# Changes to a minibinder against a YbjN domain-containing protein

The target was a YbjN domain-containing protein from Myxococcia.

Target sequence: MSSVEDLDSFFIQTGLQYEQIGKSTWVITPDSAHPAQIGVSADPPVVVFSIVMFTLGGQEEDHEGLFRCLLELNAELLHSSYSLQGDRVVLSGAQQLENLDFNEFQAMIDDMCMALDNHWDKLATWGRPASQSQDTGAAAEGSA

Starting binder: QSYAEELFKELKELVKENTSEEQYEAFMQFLADFLENGGFDDDNDRVLFELFNFFGDDLDLFKKVLKLFKEVAKEYKKDKKEYKKLFKK

Predicted starting complex, target first:
Amino acid sequence: MSSVEDLDSFFIQTGLQYEQIGKSTWVITPDSAHPAQIGVSADPPVVVFSIVMFTLGGQEEDHEGLFRCLLELNAELLHSSYSLQGDRVVLSGAQQLENLDFNEFQAMIDDMCMALDNHWDKLATWGRPASQSQDTGAAAEGSA
Amino acid sequence: QSYAEELFKELKELVKENTSEEQYEAFMQFLADFLENGGFDDDNDRVLFELFNFFGDDLDLFKKVLKLFKEVAKEYKKDKKEYKKLFKK
Repeated sequence: MSSVEDLDSFFIQTGLQYEQIGKSTWVITPDSAHPAQIGVSADPPVVVFSIVMFTLGGQEEDHEGLFRCLLELNAELLHSSYSLQGDRVVLSGAQQLENLDFNEFQAMIDDMCMALDNHWDKLATWGRPASQSQDTGAAAEGSA
Repeated sequence: QSYAEELFKELKELVKENTSEEQYEAFMQFLADFLENGGFDDDNDRVLFELFNFFGDDLDLFKKVLKLFKEVAKEYKKDKKEYKKLFKK
């Protein structure tokens, strides 16, 4: 892999819905029960993947417990990690563009999907997670 | 007022109506910093990724913001001279 344009084939191979929003920036809708999007930005020599998990509440909340939890959850991740960007909790990872292949690209996405599946509910106890995508298959008008 | 200013006003109102006051203030500070540091003269995707990091937990809002931001950028490029005057004062 030697250029940003070569990433297009990787997005197609994932089979996930995605949208290119700039020359080197995409948004992926992962295969997850939880409402999340993966932002992908190629800024040579790296490509960065990001999920905004939620925004921290005000100073009245106990964040020490949350930060300890995030550090413990980081130990379960292979390619990505939680961090803070301002008052947002972000799951992110980076890969070198040189010699990036599809297996490595997919592995990052898989790590993030696993984090969504396994960590979402734990983190919801501390904050206000991103608005869940409401699957309309059994909307409020009907019990499935 | 110019079309770019109208679009910028619409962008601010969209964010204000759909975010908390704290989030709106952070977004306005982000925009001020972006415009002071070259603004739409830079040809990179970092600003689009930063928009995603602001709104990526609400895809519908993010897409609306992104569309307006791109329209503002397009109009400011057409009216570059006036744009610089407004932000240098």

All structures and binding outcomes were predicted from computer-built interfaces, and none was measured.

## Asp45 to Asn and Arg46 to Met

This candidate was a far poorer predicted binder than the starting design, which remained the reference. Binder Asp45, in helix 3, had hydrogen-bonded to the target backbone from Lys23 to Thr25. Asn kept contact only with Ser24 and Thr25, suggesting that this turn prefers a carboxylate to a neutral amide. Binder position 46 only grazed target Asp43 with either side chain.

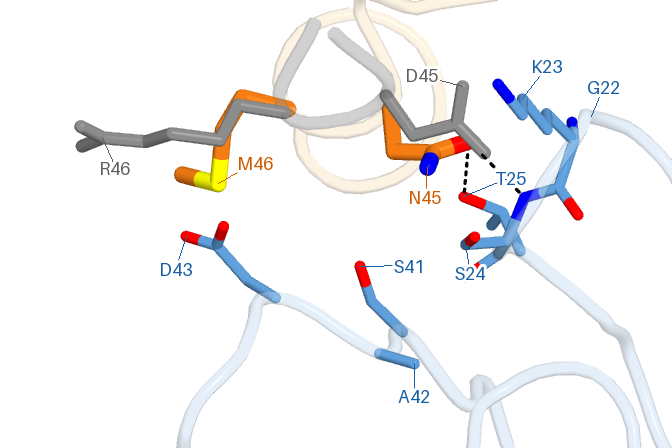
Asp45 to Asn and Arg46 to Met near target Gly22 to Thr25 and Asp43, with old side chains gray, new ones orange and target residues blue. Here and below, any dashes link polar atoms that lie close in one sampled model; the description keeps to bonds found in a majority of the models.

## Asn53 to Thr and Lys70 to Phe

Predicted binding was poorer, and neither change was kept. In helix 3, Thr53 retained the backbone hydrogen bond to target Arg88 but lost the bond to Ser50. In helix 4, Phe70 could not replace lysine's hydrogen bond to the backbone of target Ile21. The pairing left these losses unseparated.

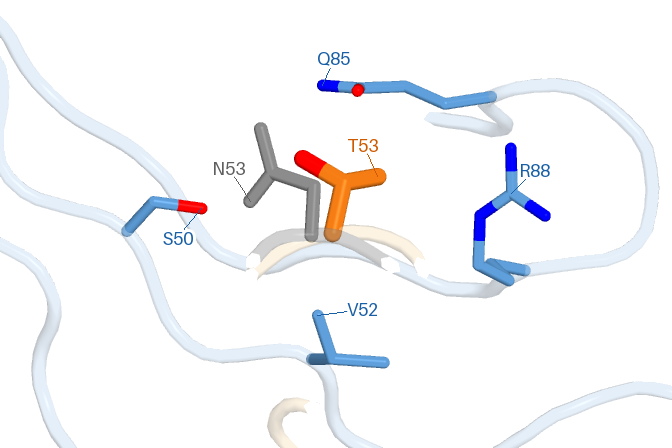
Asn53 to Thr beside target Ser50, Gln85 and Arg88.

## Phe49 to Ala and Phe62 to Ile

The result was a far poorer predicted binder, and it was discarded. Binder Phe49 had covered target strand residues Gly39, Val40, Ser41, Val48 and Ser50, while binder Phe62 rested against target Ile21. The candidate could not be placed reliably, plausibly because smaller side chains buried too little surface.

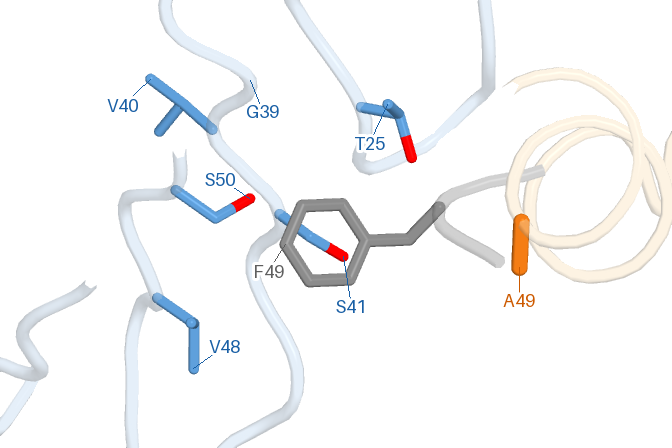
Phe49 to Ala over target Gly39, Ser41, Val48 and Ser50.

## Phe52 to Thr and Asp57 to His

These changes gave a far poorer predicted binder with no dependable orientation, so the reference stood. Phe52, in binder helix 3, had spanned target Val27, Gln37, Ile38, Gly39 and Ser50, a patch probably too broad for threonine. Binder loop residue Asp57 had touched target Val52 and Ala130.

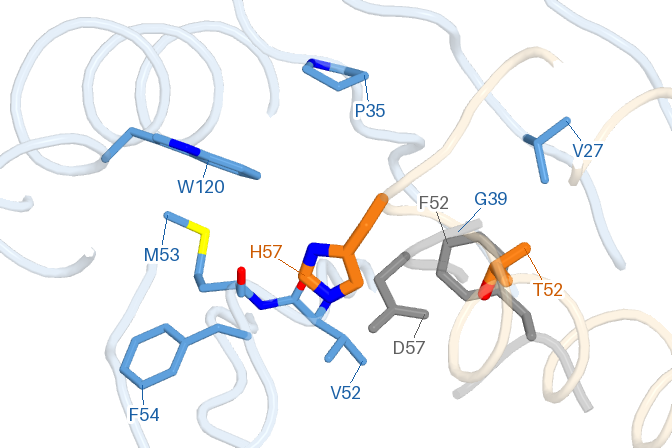
Phe52 to Thr and Asp57 to His near target Val27, Gly39, Val52 and Phe54.

## Asp57 to Ile and Leu59 to Ala

Predicted binding was about unchanged, and the reference stayed. Binder Ile57 lay against hydrophobic target Val52 and Phe54, while the short Ala59 nearly lost contact with target Gln37. The salt bridge from binder Lys63 to target Glu19 also disappeared. Gains and losses may have cancelled.

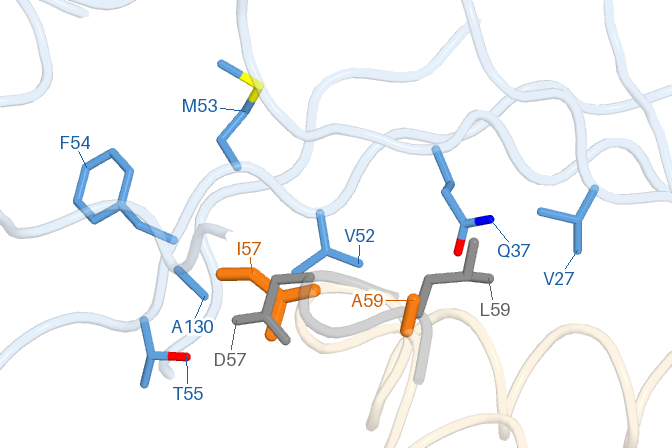
Asp57 to Ile and Leu59 to Ala near target Gln37, Val52 and Phe54.

## Asp57 to Glu and Lys70 to Met

A far poorer predicted binder resulted and was set aside. The longer Glu57 reached target Phe54 and hydrogen-bonded to Thr55. However, Met70 lost the bond to the backbone of target Ile21, and binder Leu48 and Leu66 also left that residue. Loosening around Ile21 may have outweighed the new bonds.

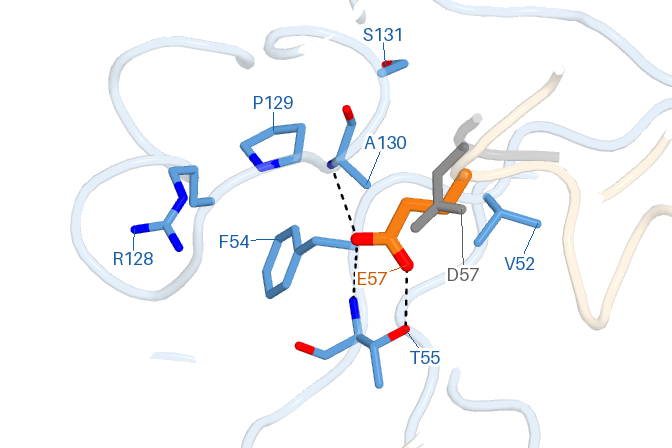
Asp57 to Glu beside target Val52, Phe54 and Thr55.

## Phe52 to Ala and Gly56 to Glu

This pair made a far poorer predicted binder and was dropped. No convincing complex emerged. Alanine removed the ring covering target Val27 and Gln37 to Gly39, a likely cost. Glutamate added bulk and charge where the binder's loop glycine had only skimmed target Gln37 and Val52.

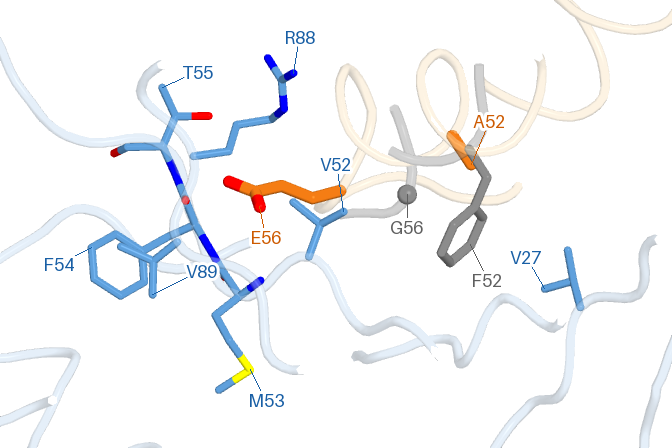
Phe52 to Ala and Gly56 to Glu, overlaid on the reference pose near target Val27, Val52 and Phe54.

## Arg46 to Phe and Phe52 to Ser

The candidate was a far poorer predicted binder, had an uncertain placement and was not kept. Binder Arg46 had only brushed target Asp43, whereas binder Phe52 had packed broadly on the target's strands. Thr, Ala and Ser at position 52 had now fared alike with different partners, implicating the missing ring.

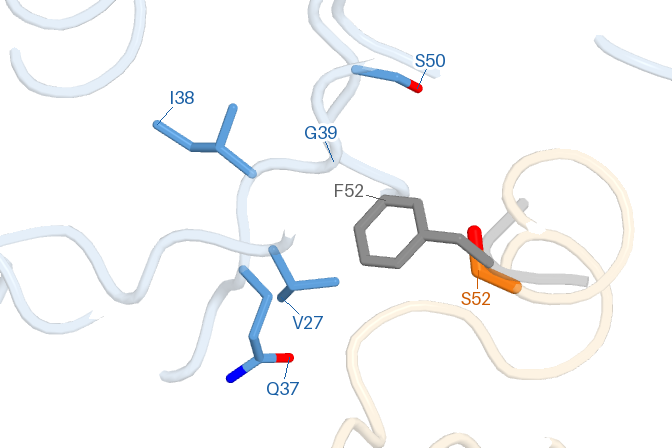
Phe52 to Ser, overlaid on the reference pose near target Val27, Gln37 and Gly39.

## Asn53 to Tyr and Gly56 to Trp

Predicted binding came out poorer, leaving the reference in place. Binder Tyr53 kept the bonds to target Ser50 and Arg88 and added a bond to Gln85. Binder Trp56 lay against target Val52, Met53 and Phe54. Yet binder Phe49 lost target Val48, so the added bulk may have shifted helix 3.

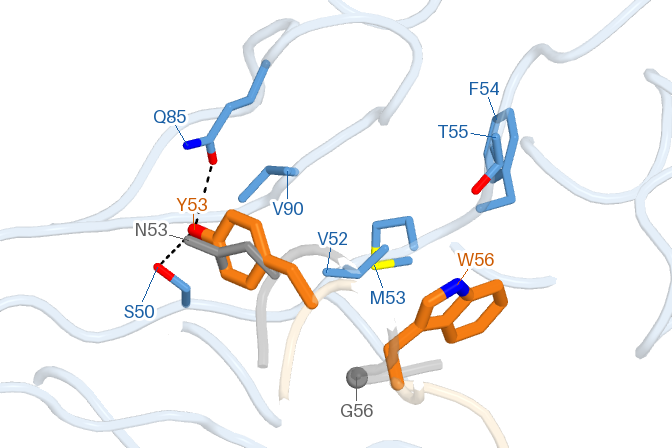
Asn53 to Tyr and Gly56 to Trp near target Ser50, Val52, Phe54 and Gln85.

## Glu17 to Lys and Leu59 to Pro

This candidate was a better predicted binder and became the reference. Position 17, in helix 1, had no lasting target contact before or after. In helix 4, Pro59 touched target Gln37 as leucine had. Binder Phe62 lost target Ile21, and binder Lys63 lost target Glu19, so the contacts did not explain the gain.

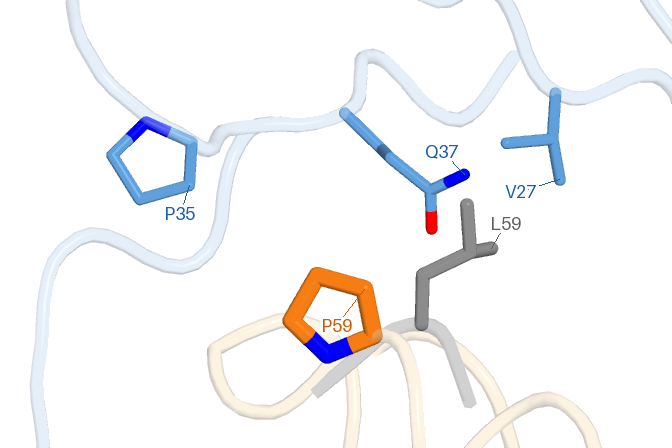
Leu59 to Pro beside target Val27, Pro35 and Gln37.

## Gln23 to Ser and Phe49 to Leu

Predicted binding roughly matched the new reference, which was retained. Binder position 23, in helix 2, traded contact with target Thr55 for a hydrogen bond to Asp87. Leu49 kept target Gly39, Ser41 and Val48 but lost Thr25, Val40 and Ser50. Gains elsewhere, including binder Phe62 returning to target Ile21, may have compensated.

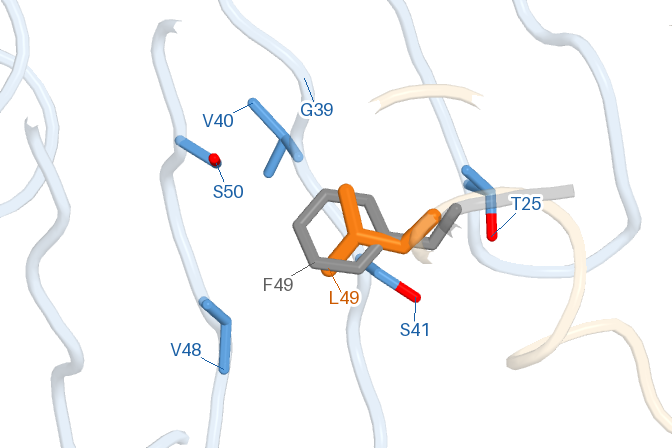
Phe49 to Leu over target Gly39, Ser41, Val48 and Ser50.

## Asp45 to Ala and Asn53 to Asp

These changes produced a far poorer predicted binder without a reliable docking position, and were abandoned. Alanine's side chain could not reproduce Asp45's hydrogen bonds with target Lys23 to Thr25. Asp53 also put a charge where asparagine had bonded to target Ser50. Either could have contributed.

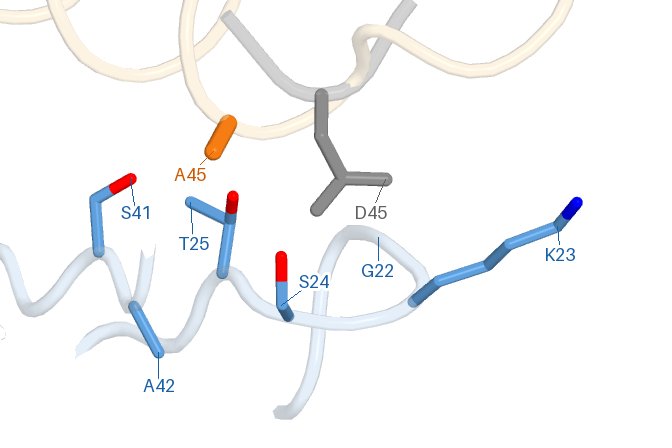
Asp45 to Ala, overlaid on the reference pose near target Gly22 to Thr25.

## Leu31 to Met and Asp43 to Tyr

The outcome was a better predicted binder, and both changes joined the reference. Neither binder position, 31 in helix 2 or 43 in a loop, held the target consistently just before or after the change. Packing against target Thr25 passed from binder Phe49 to Asp45, but this did not clearly account for the improvement.

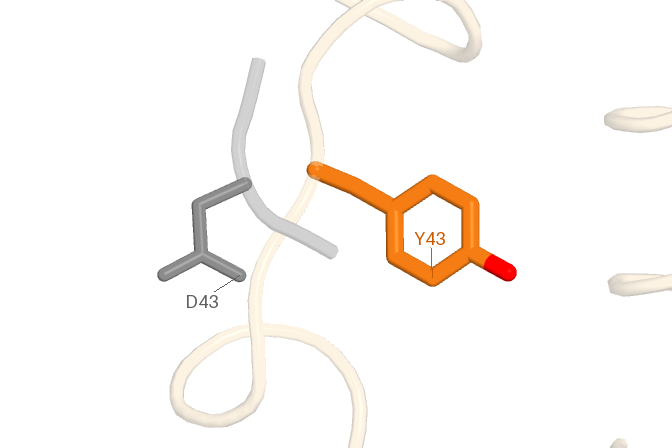
Binder Asp43 to Tyr, with the old binder overlaid on the new pose and no target residue near enough to draw.

## Ser20 to Gly and Asn53 to Leu

Predicted binding hardly moved, so the reference stayed. Binder loop position 20 remained without regular target contact. Leu53 kept the backbone bond to target Arg88, while both it and binder Phe49 lost target Ser50. The hydrogen bond to Ser50 therefore appeared dispensable.

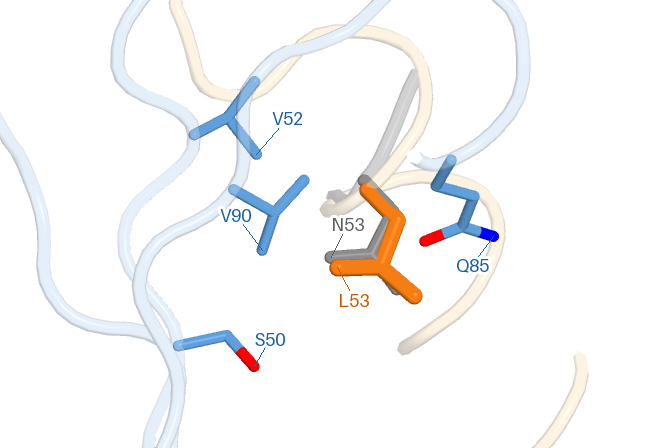
Asn53 to Leu beside target Ser50, Val52, Gln85 and Val90.

## Arg46 to His and Phe49 to Leu

This was a poorer predicted binder and was not carried forward. In the current reference, binder Arg46 formed a salt bridge with target Asp43, which the shorter, mostly neutral histidine scarcely reached. Leu49 again lost target Ser50. Since leucine had been tolerated earlier, the lost bridge seemed the likelier cause, although the background differed.

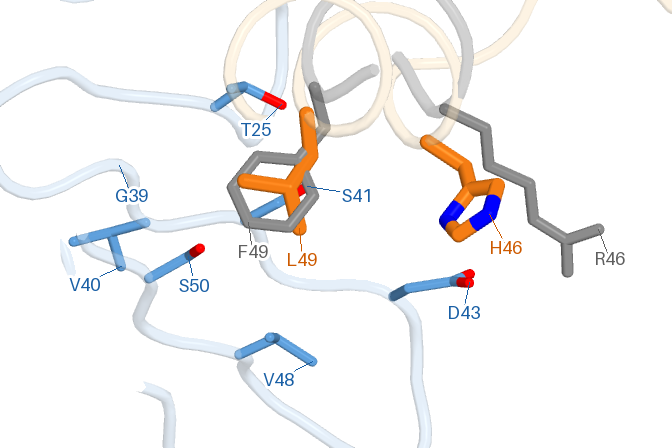
Arg46 to His and Phe49 to Leu near target Ser41, Asp43, Val48 and Ser50.

## Phe62 to Trp and Lys70 to Leu

Predicted binding was far poorer, and the reference held. Binder Trp62 reached target Val27 as well as Ile21, but Leu70 lost the bond to the Ile21 backbone, and binder Phe52 lost target Ser50. Every nonpolar replacement of Lys70 had accompanied a decline, suggesting that its amine mattered, though none was tested alone.

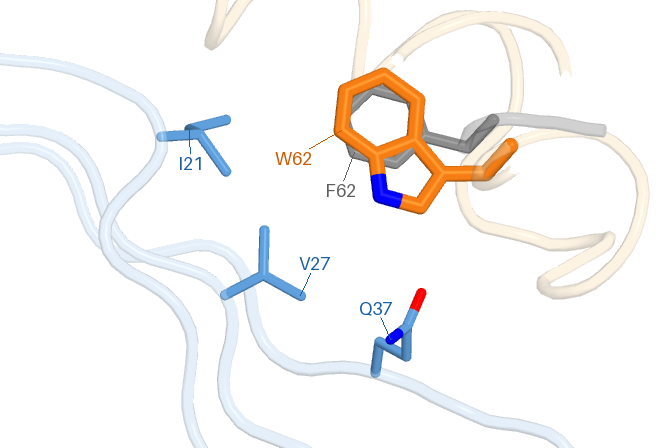
Phe62 to Trp beside target Ile21, Val27 and Gln37.

## Asp45 to Thr and Phe54 to Gln

The pair yielded a far poorer predicted binder with no trustworthy arrangement on the target, and was discarded. Binder Phe54 had made only glancing contact with target Arg88. The larger loss was probably Asp45, whose bonds to the target turn a neutral, branched threonine would struggle to reproduce.

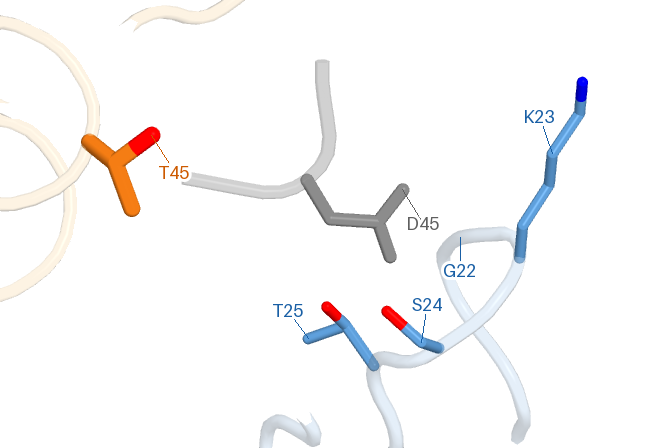
Asp45 to Thr, overlaid on the reference pose near target Gly22 to Thr25.

## Thr19 to Ala and Asn53 to Leu

This candidate was a comparable predicted binder and did not replace the reference. Binder loop position 19 had no stable target contact in either form. Leu53 again kept its backbone bond to target Arg88 while it and Phe49 gave up target Ser50, at little apparent cost.

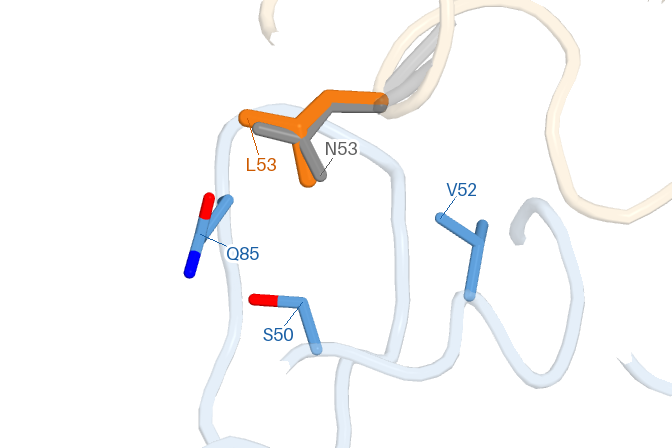
Asn53 to Leu beside target Ser50, Val52 and Gln85.

## The final design and what the predictions favored

The best predicted binder carried Glu17 to Lys, Leu31 to Met, Asp43 to Tyr and Leu59 to Pro. These arrived in pairs, so none could be credited individually.

Final binder: QSYAEELFKELKELVKKNTSEEQYEAFMQFMADFLENGGFDDYNDRVLFELFNFFGDDPDLFKKVLKLFKEVAKEYKKDKKEYKKLFKK

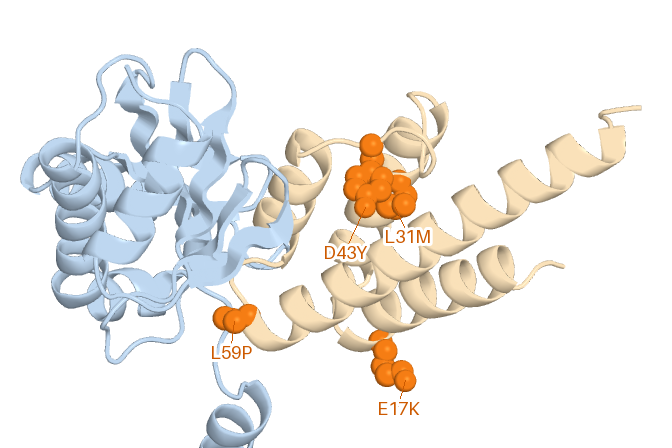
The final complex, with the target pale blue, the binder pale orange and side chains that differ from the start as orange spheres.

The predictions favored keeping binder helices 3 and 4 anchored on the target's strands. In helix 3, that meant aspartate at 45 for the target's Lys23 to Thr25 turn, a broad aromatic ring at 52, and a large hydrophobic side chain at 49, with Arg46 probably helping through target Asp43. Binder Leu48, Phe62 and Leu66 supplied hydrophobic packing around target Ile21, whose backbone appeared to need a hydrogen-bond donor such as Lys70.

Binder position 53 was more permissive, accepting leucine while its backbone held target Arg88. Extra contacts from larger side chains at 53, 56, 57 or 62 brought no predicted gain in the pairs tried. The predictions argued most strongly against neutralizing Asp45, shrinking Phe52, cutting Phe49 back to alanine or making Lys70 nonpolar.